# Recognizing a helix-and-loop surface on a LexA-type protein

A surface that mixes charged side chains, nonpolar patches and exposed backbone poses a chemical problem: a binder must cover the greasy parts while replacing the hydrogen bonds that polar groups would otherwise make with water. Here an antibody Fv faces such a site on a LexA repressor DNA-binding domain-containing protein from Streptomyces. All interfaces are modelled, and their effects on binding are predicted rather than measured.

Target: MGGRAVMLIPHRTPDVEETMLPPDYQRIVAAVRQAARPVMARQVGEMLGVDVSVRAKLEPLRGRLVNRGWLRKLPDGRFTTRL

Starting design: VH: EVQLVESGGGLVQPGGSLRLSCAASGYTFSRYWMNWVRQAPGKGLEWVGMINPLLDIRRYNQKFKDRFTISVDKSKNTLYLQMNSLRAEDTAVYYCARGVSINARSGFGYWGQGTLVTVSS VL: DIQMTQSPSSLSASVGDRVTITCRASKTISNYLAWYQQKPGKAPKLLIYSASTLQSGVPSRFSGSGSGTDFTLTISSLQPEDFATYYCQQSASLPWTFGQGTKVEIK

Predicted complex (target, then binder):
Amino acid sequence: MGGRAVMLIPHRTPDVEETMLPPDYQRIVAAVRQAARPVMARQVGEMLGVDVSVRAKLEPLRGRLVNRGWLRKLPDGRFTTRL
Amino acid sequence: EVQLVESGGGLVQPGGSLRLSCAASGYTFSRYWMNWVRQAPGKGLEWVGMINPLLDIRRYNQKFKDRFTISVDKSKNTLYLQMNSLRAEDTAVYYCARGVSINARSGFGYWGQGTLVTVSS
Amino acid sequence: DIQMTQSPSSLSASVGDRVTITCRASKTISNYLAWYQQKPGKAPKLLIYSASTLQSGVPSRFSGSGSGTDFTLTISSLQPEDFATYYCQQSASLPWTFGQGTKVEIK
Repeated sequence: MGGRAVMLIPHRTPDVEETMLPPDYQRIVAAVRQAARPVMARQVGEMLGVDVSVRAKLEPLRGRLVNRGWLRKLPDGRFTTRL
Repeated sequence: EVQLVESGGGLVQPGGSLRLSCAASGYTFSRYWMNWVRQAPGKGLEWVGMINPLLDIRRYNQKFKDRFTISVDKSKNTLYLQMNSLRAEDTAVYYCARGVSINARSGFGYWGQGTLVTVSS
Repeated sequence: DIQMTQSPSSLSASVGDRVTITCRASKTISNYLAWYQQKPGKAPKLLIYSASTLQSGVPSRFSGSGSGTDFTLTISSLQPEDFATYYCQQSASLPWTFGQGTKVEIK
């Protein structure tokens, strides 16, 4: 399980650049970064132009980005790239 | 002020190709979804597709995906629609449009004037 | 594809009348619905987005309501400049689709 997570995306460290993420993860990070304020999960799907019916497929990607330090999830459930 | 100006429409024979341009100004071009929408004479509106220049994402109405390609030149703030294998039913006014916000679902708040494409022998 | 069906296809009304146009989606679209006005020879103009949010610069006589599959555009007191064709559009499921339009004629 941990080996598969590492093979999918790396933890954020000073020597790991965002361009090392797979494209779908890069797009999620870019969408959150360009927002003027922290965004809800629904807004991430809206910014990426995905169908409402597939919005749930973004949840595991966002979760891995949070767990690996690329996103921060605020207490109210919103996401930001700012630490 | 946001301005969108289409160009490149004209008369083309069936099976031909045409590239439309949409020159954009007055906003940060790369941040917004840009859309192509067409309207056949006397008919309703039909969404062709969209592109997000920053996110490098393209979405197409599957009806067109094999014949039409959406692209951008960010250095010129210009959106393109490449149309190949044109048919008579592609005759329409083509509009470019930008959403009210950076989200793809929030309605098209800004439109160009449209450019006419006529596919006829 | 989600089909958007507008009713009526056309109507005639007098200045000052309350006008109601409906739009029905073939599947739920939550509140991802926009309304446009289009005059002959012109590009569409956005009136309402997210089912009920009035676009900046649009007169308050225009309002939108509904969610799910059934949506309504209301013009509370029709004005001469409201002669146009009105379209609804969904943005819940790709491809985005428009209704067939409703032509409003002023008597």

Numbering runs sequentially along each chain, without an antibody numbering scheme.

## Heavy-chain L54->D and I57->L

With L54->D and I57->L in CDR-H2, computed binding goes down relative to the starting design. Heavy-chain L54 rests against target Q34, which the shorter, charged aspartate hardly reaches. Leucine at 57 retains isoleucine's contacts with target R27 and L48, so position 54 is the likelier cause, although neither replacement is isolated.

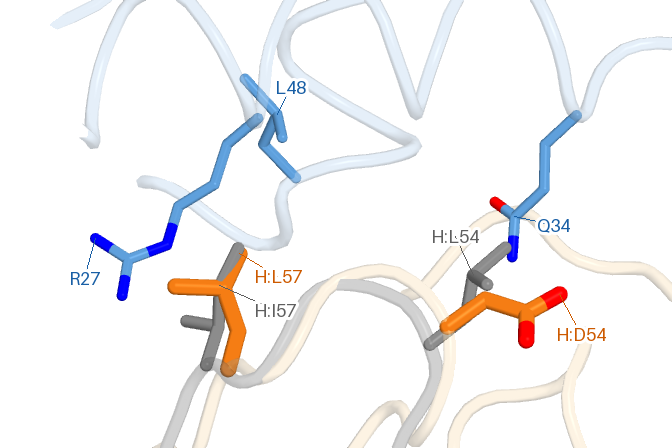
Heavy-chain L54->D and I57->L near target R27, Q34 and L48, with old side chains gray, new ones orange and target residues blue. These views use one predicted model apiece and draw its polar contacts as dashes; only those that persist from model to model count as bonds in the text.

## Heavy-chain R31->K and N103->S

Combining R31->K in CDR-H1 with N103->S in CDR-H3 leaves predicted affinity about the same. Lysine gives up arginine's hydrogen bond to the target Q34 backbone, and serine loses asparagine's hydrogen bond and packing with target E46. These exposed bonds may be worth little more than bonds to water. The starting design remains the working design.

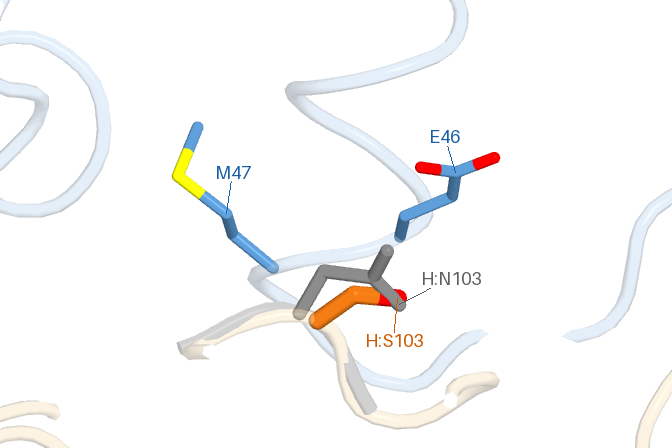
Heavy-chain N103->S beside target E46 and M47.

## Heavy-chain L55->D and I57->Y

The CDR-H2 pair L55->D and I57->Y scores far below the working design. The original side chains cover a largely nonpolar patch, leucine on target A30 and A31, isoleucine on target R27 and L48. The variant cannot be placed reliably, so its contacts are unknown. A buried charge or a bulky ring could each be responsible.

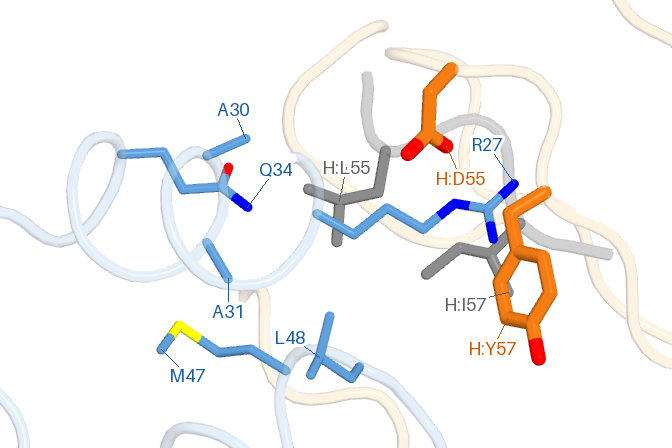
Heavy-chain L55->D and I57->Y overlaid on the earlier pose, near target R27, A30, A31 and L48.

## Heavy-chain L55->K and light-chain A92->S

Predicted affinity decreases sharply with heavy-chain L55->K and light-chain A92->S. No dependable binding geometry emerges. Light-chain A92, in CDR-L3, bonds to target V52 backbone to backbone, which serine could in principle preserve. Suspicion therefore falls on lysine, whose charge the target's alanines cannot satisfy.

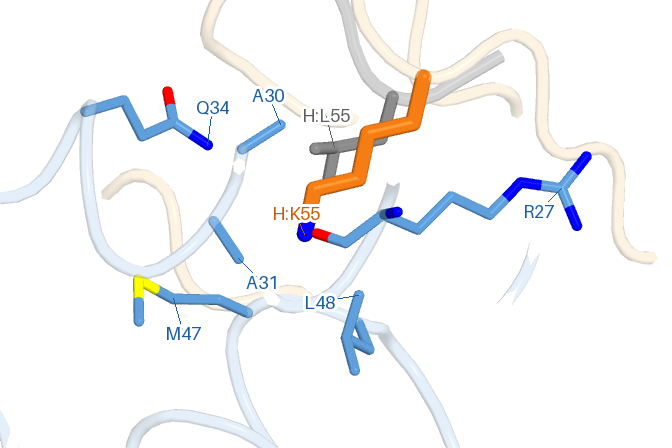
Heavy-chain L55->K overlaid on the earlier pose, near target R27, A30 and A31.

## Heavy-chain A104->S and light-chain L94->S

The variant carrying heavy-chain A104->S and light-chain L94->S outperforms the working design in silico. In CDR-H3, S104 keeps the backbone hydrogen bond to target E46 and also engages that residue's backbone with its hydroxyl. In CDR-L3, S94 keeps its backbone bond to target D51 but sheds leucine's packing against the acid. Either change could improve the polar match, and both are carried forward.

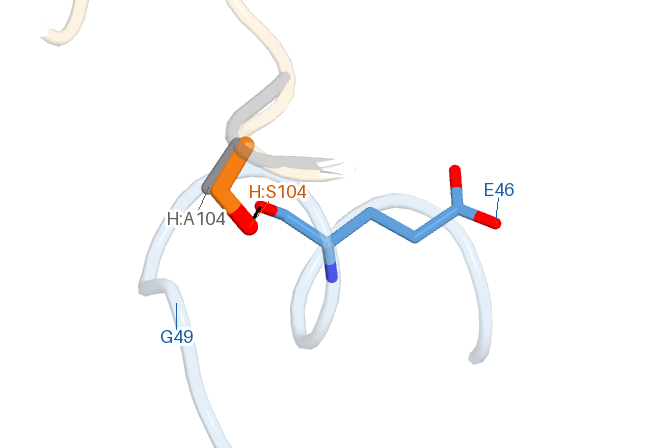
Heavy-chain A104->S beside target E46 and G49.

## Heavy-chain L55->R

On its own, L55->R sends computed binding steeply down. Leucine lies against target A30 and A31 while its backbone bonds to target R27; with arginine, the modelled complex becomes uncertain. A long cation probably suits neither the small nonpolar patch nor the positive charge beside it.

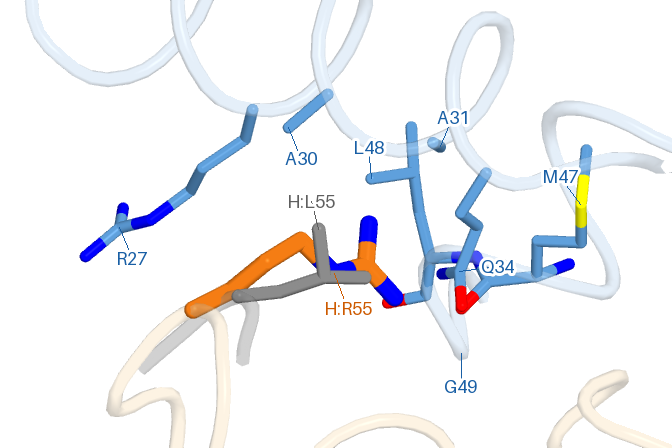
Heavy-chain L55->R overlaid on the earlier pose, near target R27, A30 and A31.

## Heavy-chain N103->P and light-chain S94->I

With heavy-chain N103->P and light-chain S94->I, the antibody is predicted to bind much more weakly. In the working design, heavy-chain N103 touches target E46 and M47, whereas proline reaches only E46. Isoleucine preserves the backbone bond to target D51, but light-chain Y32 loses its bond to target R55. Proline may distort CDR-H3, though isoleucine could share the blame.

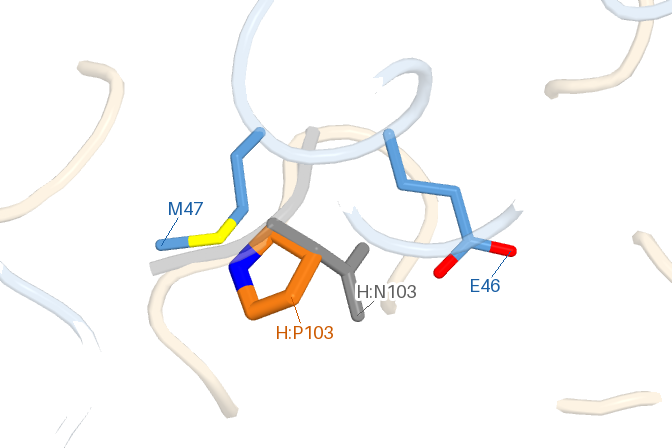
Heavy-chain N103->P beside target E46 and M47.

## Heavy-chain R31->F and I102->G

Together, R31->F and I102->G underperform badly in silico. The variant has no trustworthy pose, leaving only chemical inference. Phenylalanine cannot reproduce arginine's hydrogen bond to the target Q34 backbone, and glycine removes the CDR-H3 side chain that lies against target Q34 and M47.

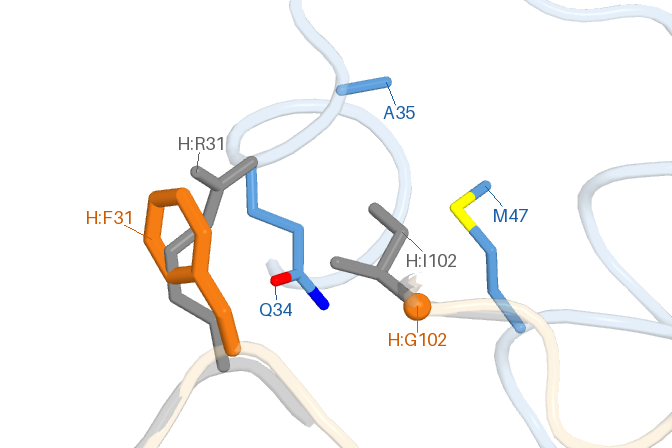
Heavy-chain R31->F and I102->G overlaid on the earlier pose, near target Q34, A35 and M47.

## Heavy-chain W33->L and N103->G

Predicted affinity decreases with W33->L and N103->G. The CDR-H1 tryptophan spans target M47, L48 and G49 and hydrogen-bonds to the M47 backbone. Leucine lacks its breadth and its donor, and both new residues merely graze the target. Heavy-chain S30 and N52 gain hydrogen bonds while heavy-chain R31, L55 and D56 lose theirs, suggesting a shifted, poorer fit.

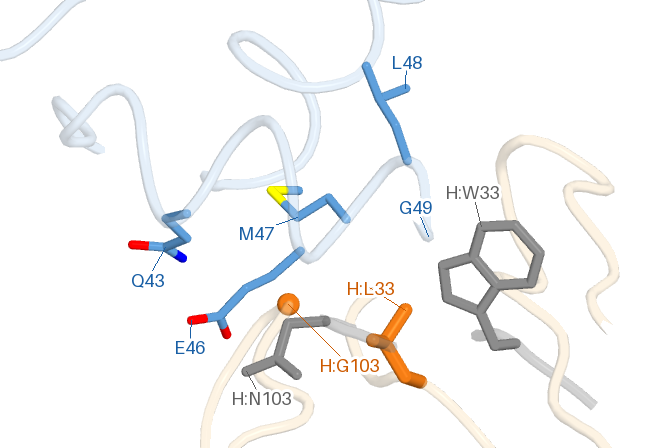
Heavy-chain W33->L and N103->G near target E46, M47, L48 and G49.

## Heavy-chain G99->L and F108->L

Computed binding goes up with G99->L and F108->L, at the two ends of CDR-H3. Neither position contacts the target steadily, before or after. Heavy-chain N103 regains its hydrogen bond to target E46, while it and heavy-chain W33 lose packing against target M47. These contacts do not explain the gain, which may reflect altered support for the loop. Both replacements join the working design.

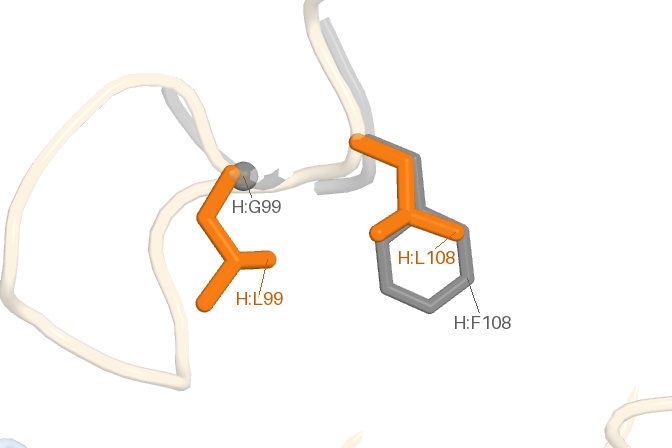
Heavy-chain G99->L and F108->L, with no target residue close enough to draw.

## Heavy-chain I102->G

Tested alone, I102->G scores far below the working design. Isoleucine fits against target Q34 and M47, whereas glycine only brushes M47. Lost nonpolar contact and a more flexible loop are both plausible costs, and could also account for the earlier pairing with heavy-chain R31->F.

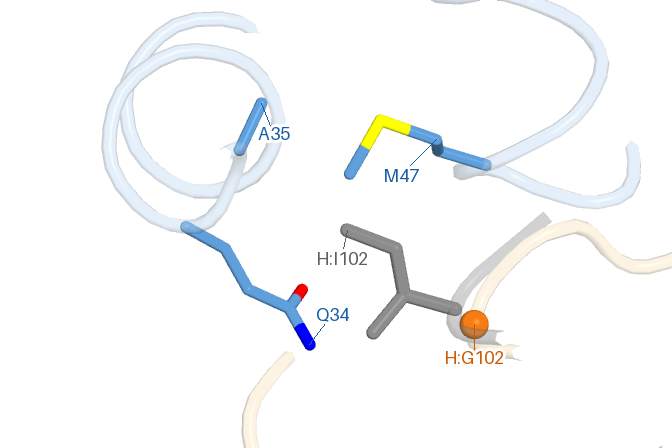
Heavy-chain I102->G near target Q34, A35 and M47.

## Heavy-chain N103->P and light-chain N31->W

The combination of heavy-chain N103->P and light-chain N31->W is predicted to bind more weakly. Proline forfeits the hydrogen bond and packing with target E46, and neighboring heavy-chain I102 loses contact with target M47. In CDR-L1, tryptophan exchanges a hydrogen bond to target R42 for packing, and light-chain Y32 also loses its bond to that arginine. Either replacement could be costly.

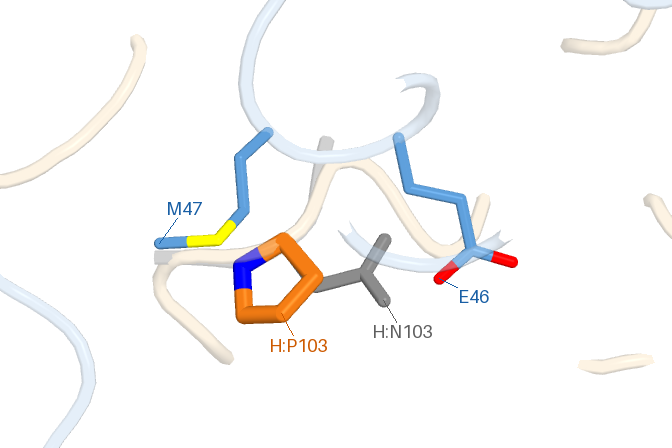
Heavy-chain N103->P near target E46 and M47.

## Light-chain Y32->G and S94->D

Y32->G with S94->D brings a large decrease in predicted affinity. The CDR-L1 tyrosine hydrogen-bonds to target R42, E46 and R55 and leans on target V52; glycine keeps none of this. Aspartate at 94 loses the backbone bond to target D51, perhaps through repulsion between the acids. Bonds to the target backbone at L48, V50 and V52 also disappear, suggesting a wider loosening.

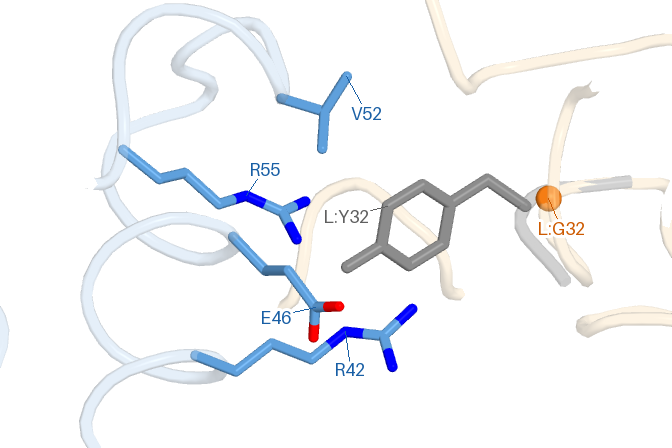
Light-chain Y32->G near target R42, E46, V52 and R55.

## Heavy-chain N103->F

The single replacement N103->F is predicted to bind more tightly. Asparagine engages only target E46, whereas the ring spreads across target V39, Q43, E46 and M47. Heavy-chain S104 trades its hydrogen bonds to E46 for packing. Heavy-chain R105 loses its bond to the target V50 backbone and forms a salt bridge with E46, despite approaching the like charge of target R42. Broader burial and the ion pair apparently outweigh the lost bonds, and F103 is kept.

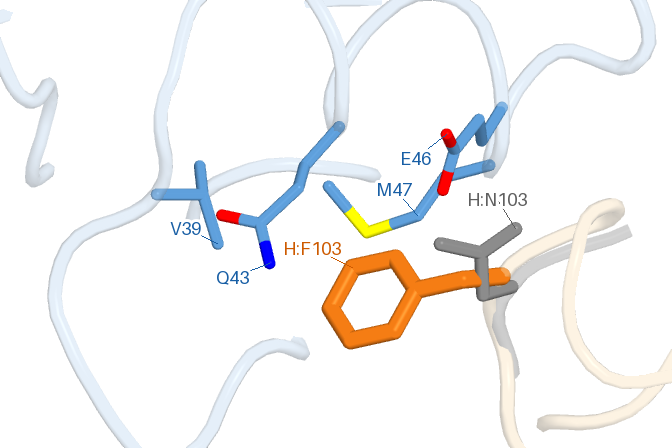
Heavy-chain N103->F near target V39, Q43, E46 and M47.

## Heavy-chain L54->V and S104->L

With L54->V and S104->L, computed binding drops a long way. Valine still touches target Q34, and leucine adds target G49 to serine's contact with E46. Elsewhere, however, heavy-chain L55 loses its backbone bond to target R27, and heavy-chain I102 parts from Q34. Extra bulk at 104 or altered branching at 54 may displace these neighbors.

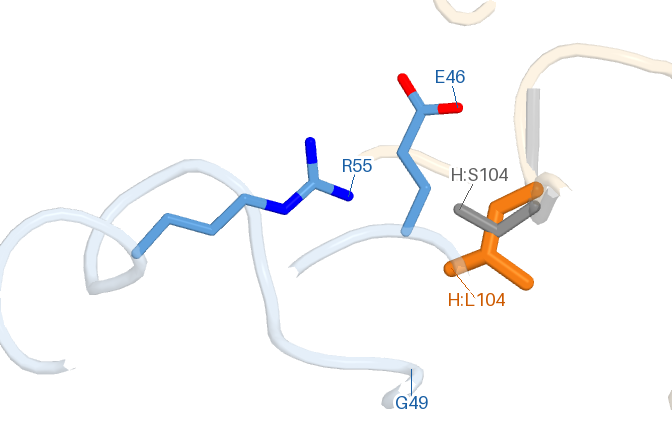
Heavy-chain S104->L near target E46, G49 and R55.

## Heavy-chain L54->V and light-chain A92->L

Paired with light-chain A92->L, heavy-chain L54->V scores far below the working design. Valine again meets target Q34, while leucine keeps alanine's packing with target V52 but loses the backbone hydrogen bond. Heavy-chain F103 gains contact with target A35 and R37, yet heavy-chain I102 comes away from target Q34, A35 and M47. Valine is common to this variant and the previous one, but its own effect is not isolated.

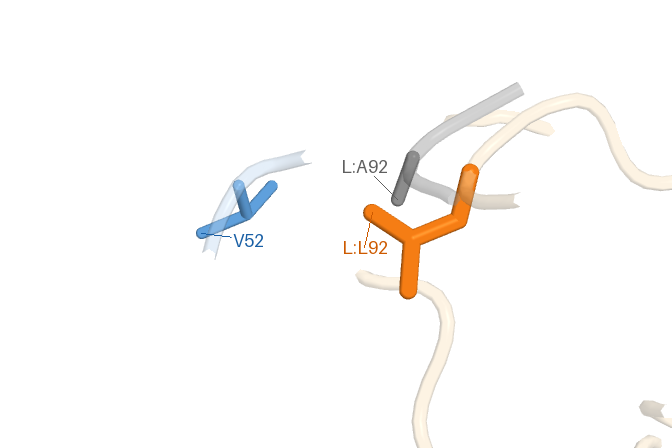
Light-chain A92->L beside target V52.

## Heavy-chain L55->V

Predicted affinity decreases greatly with L55->V. Leucine reaches target A30, A31 and L48, while the shorter valine rests only against target R27 and loses the backbone bond to it. Heavy-chain I102 and S104 lose packing too, and new hydrogen bonds elsewhere do not appear to compensate. This position seems to need leucine's reach as well as its nonpolar character.

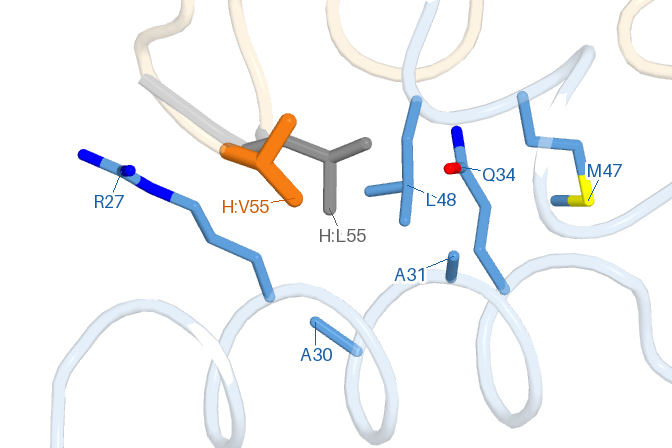
Heavy-chain L55->V near target R27, A30, A31 and L48.

## Heavy-chain R31->Q

The R31->Q variant underperforms the working design in silico. Arginine's side chain bonds to the target Q34 backbone; glutamine instead lies against Q34 and bonds through its own backbone. CDR-H3 gains some contacts, but its I102 loses target A35 and M47, and its F103 loses target E46. Because the earlier lysine variant loses arginine's bond without penalty, positive charge or this rearrangement may matter more than the bond itself.

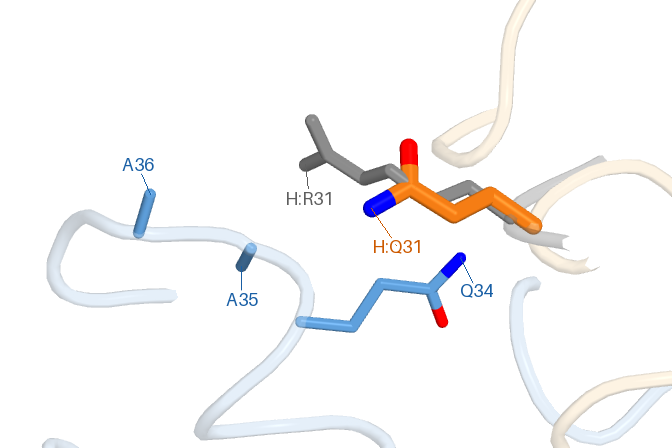
Heavy-chain R31->Q near target Q34, A35 and A36.

## The final design and what the site favors

The best design carries heavy-chain G99->L, N103->F, A104->S and F108->L with light-chain L94->S. It is predicted to bind far more tightly than the starting design, and its interface is modelled with confidence.

Final design: VH: EVQLVESGGGLVQPGGSLRLSCAASGYTFSRYWMNWVRQAPGKGLEWVGMINPLLDIRRYNQKFKDRFTISVDKSKNTLYLQMNSLRAEDTAVYYCARLVSIFSRSGLGYWGQGTLVTVSS VL: DIQMTQSPSSLSASVGDRVTITCRASKTISNYLAWYQQKPGKAPKLLIYSASTLQSGVPSRFSGSGSGTDFTLTISSLQPEDFATYYCQQSASSPWTFGQGTKVEIK

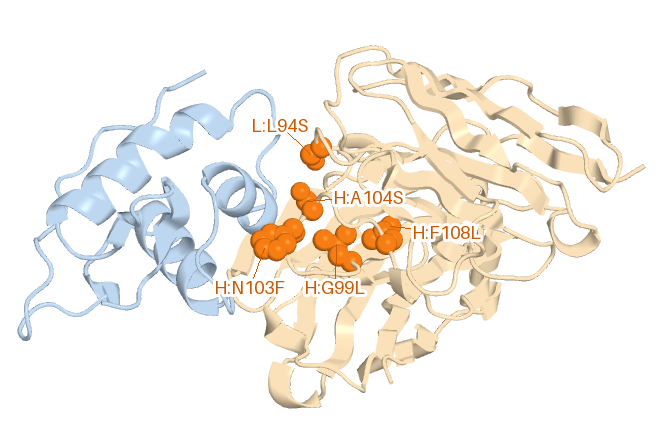
The final complex, with the target pale blue, the binder pale orange and side chains that differ from the start as orange spheres.

The predictions favor well-fitted nonpolar side chains against the target's helices. The clearest evidence comes from single heavy-chain replacements: leucine at 55 covers target A30, A31 and L48, isoleucine at 102 covers target Q34, A35 and M47, and phenylalanine at 103 covers target V39, Q43, E46 and M47. Paired replacements also support aromatic residues that can hydrogen-bond, with heavy-chain W33 at the target M47 backbone and light-chain Y32 at target E46 and R55.

Around this core, the predictions favor a basic residue at heavy-chain 31 and, less certainly, leucine at heavy-chain 54 and small residues at heavy-chain 104 and light-chain 92 and 94. Leucines at heavy-chain 99 and 108 help as a pair without steady target contact. The changes most clearly disfavored are charge or a shorter side chain at heavy-chain 55 and glycine at heavy-chain 102. On paired evidence alone, it is also prudent to avoid proline at heavy-chain 103 and an acid facing target D51.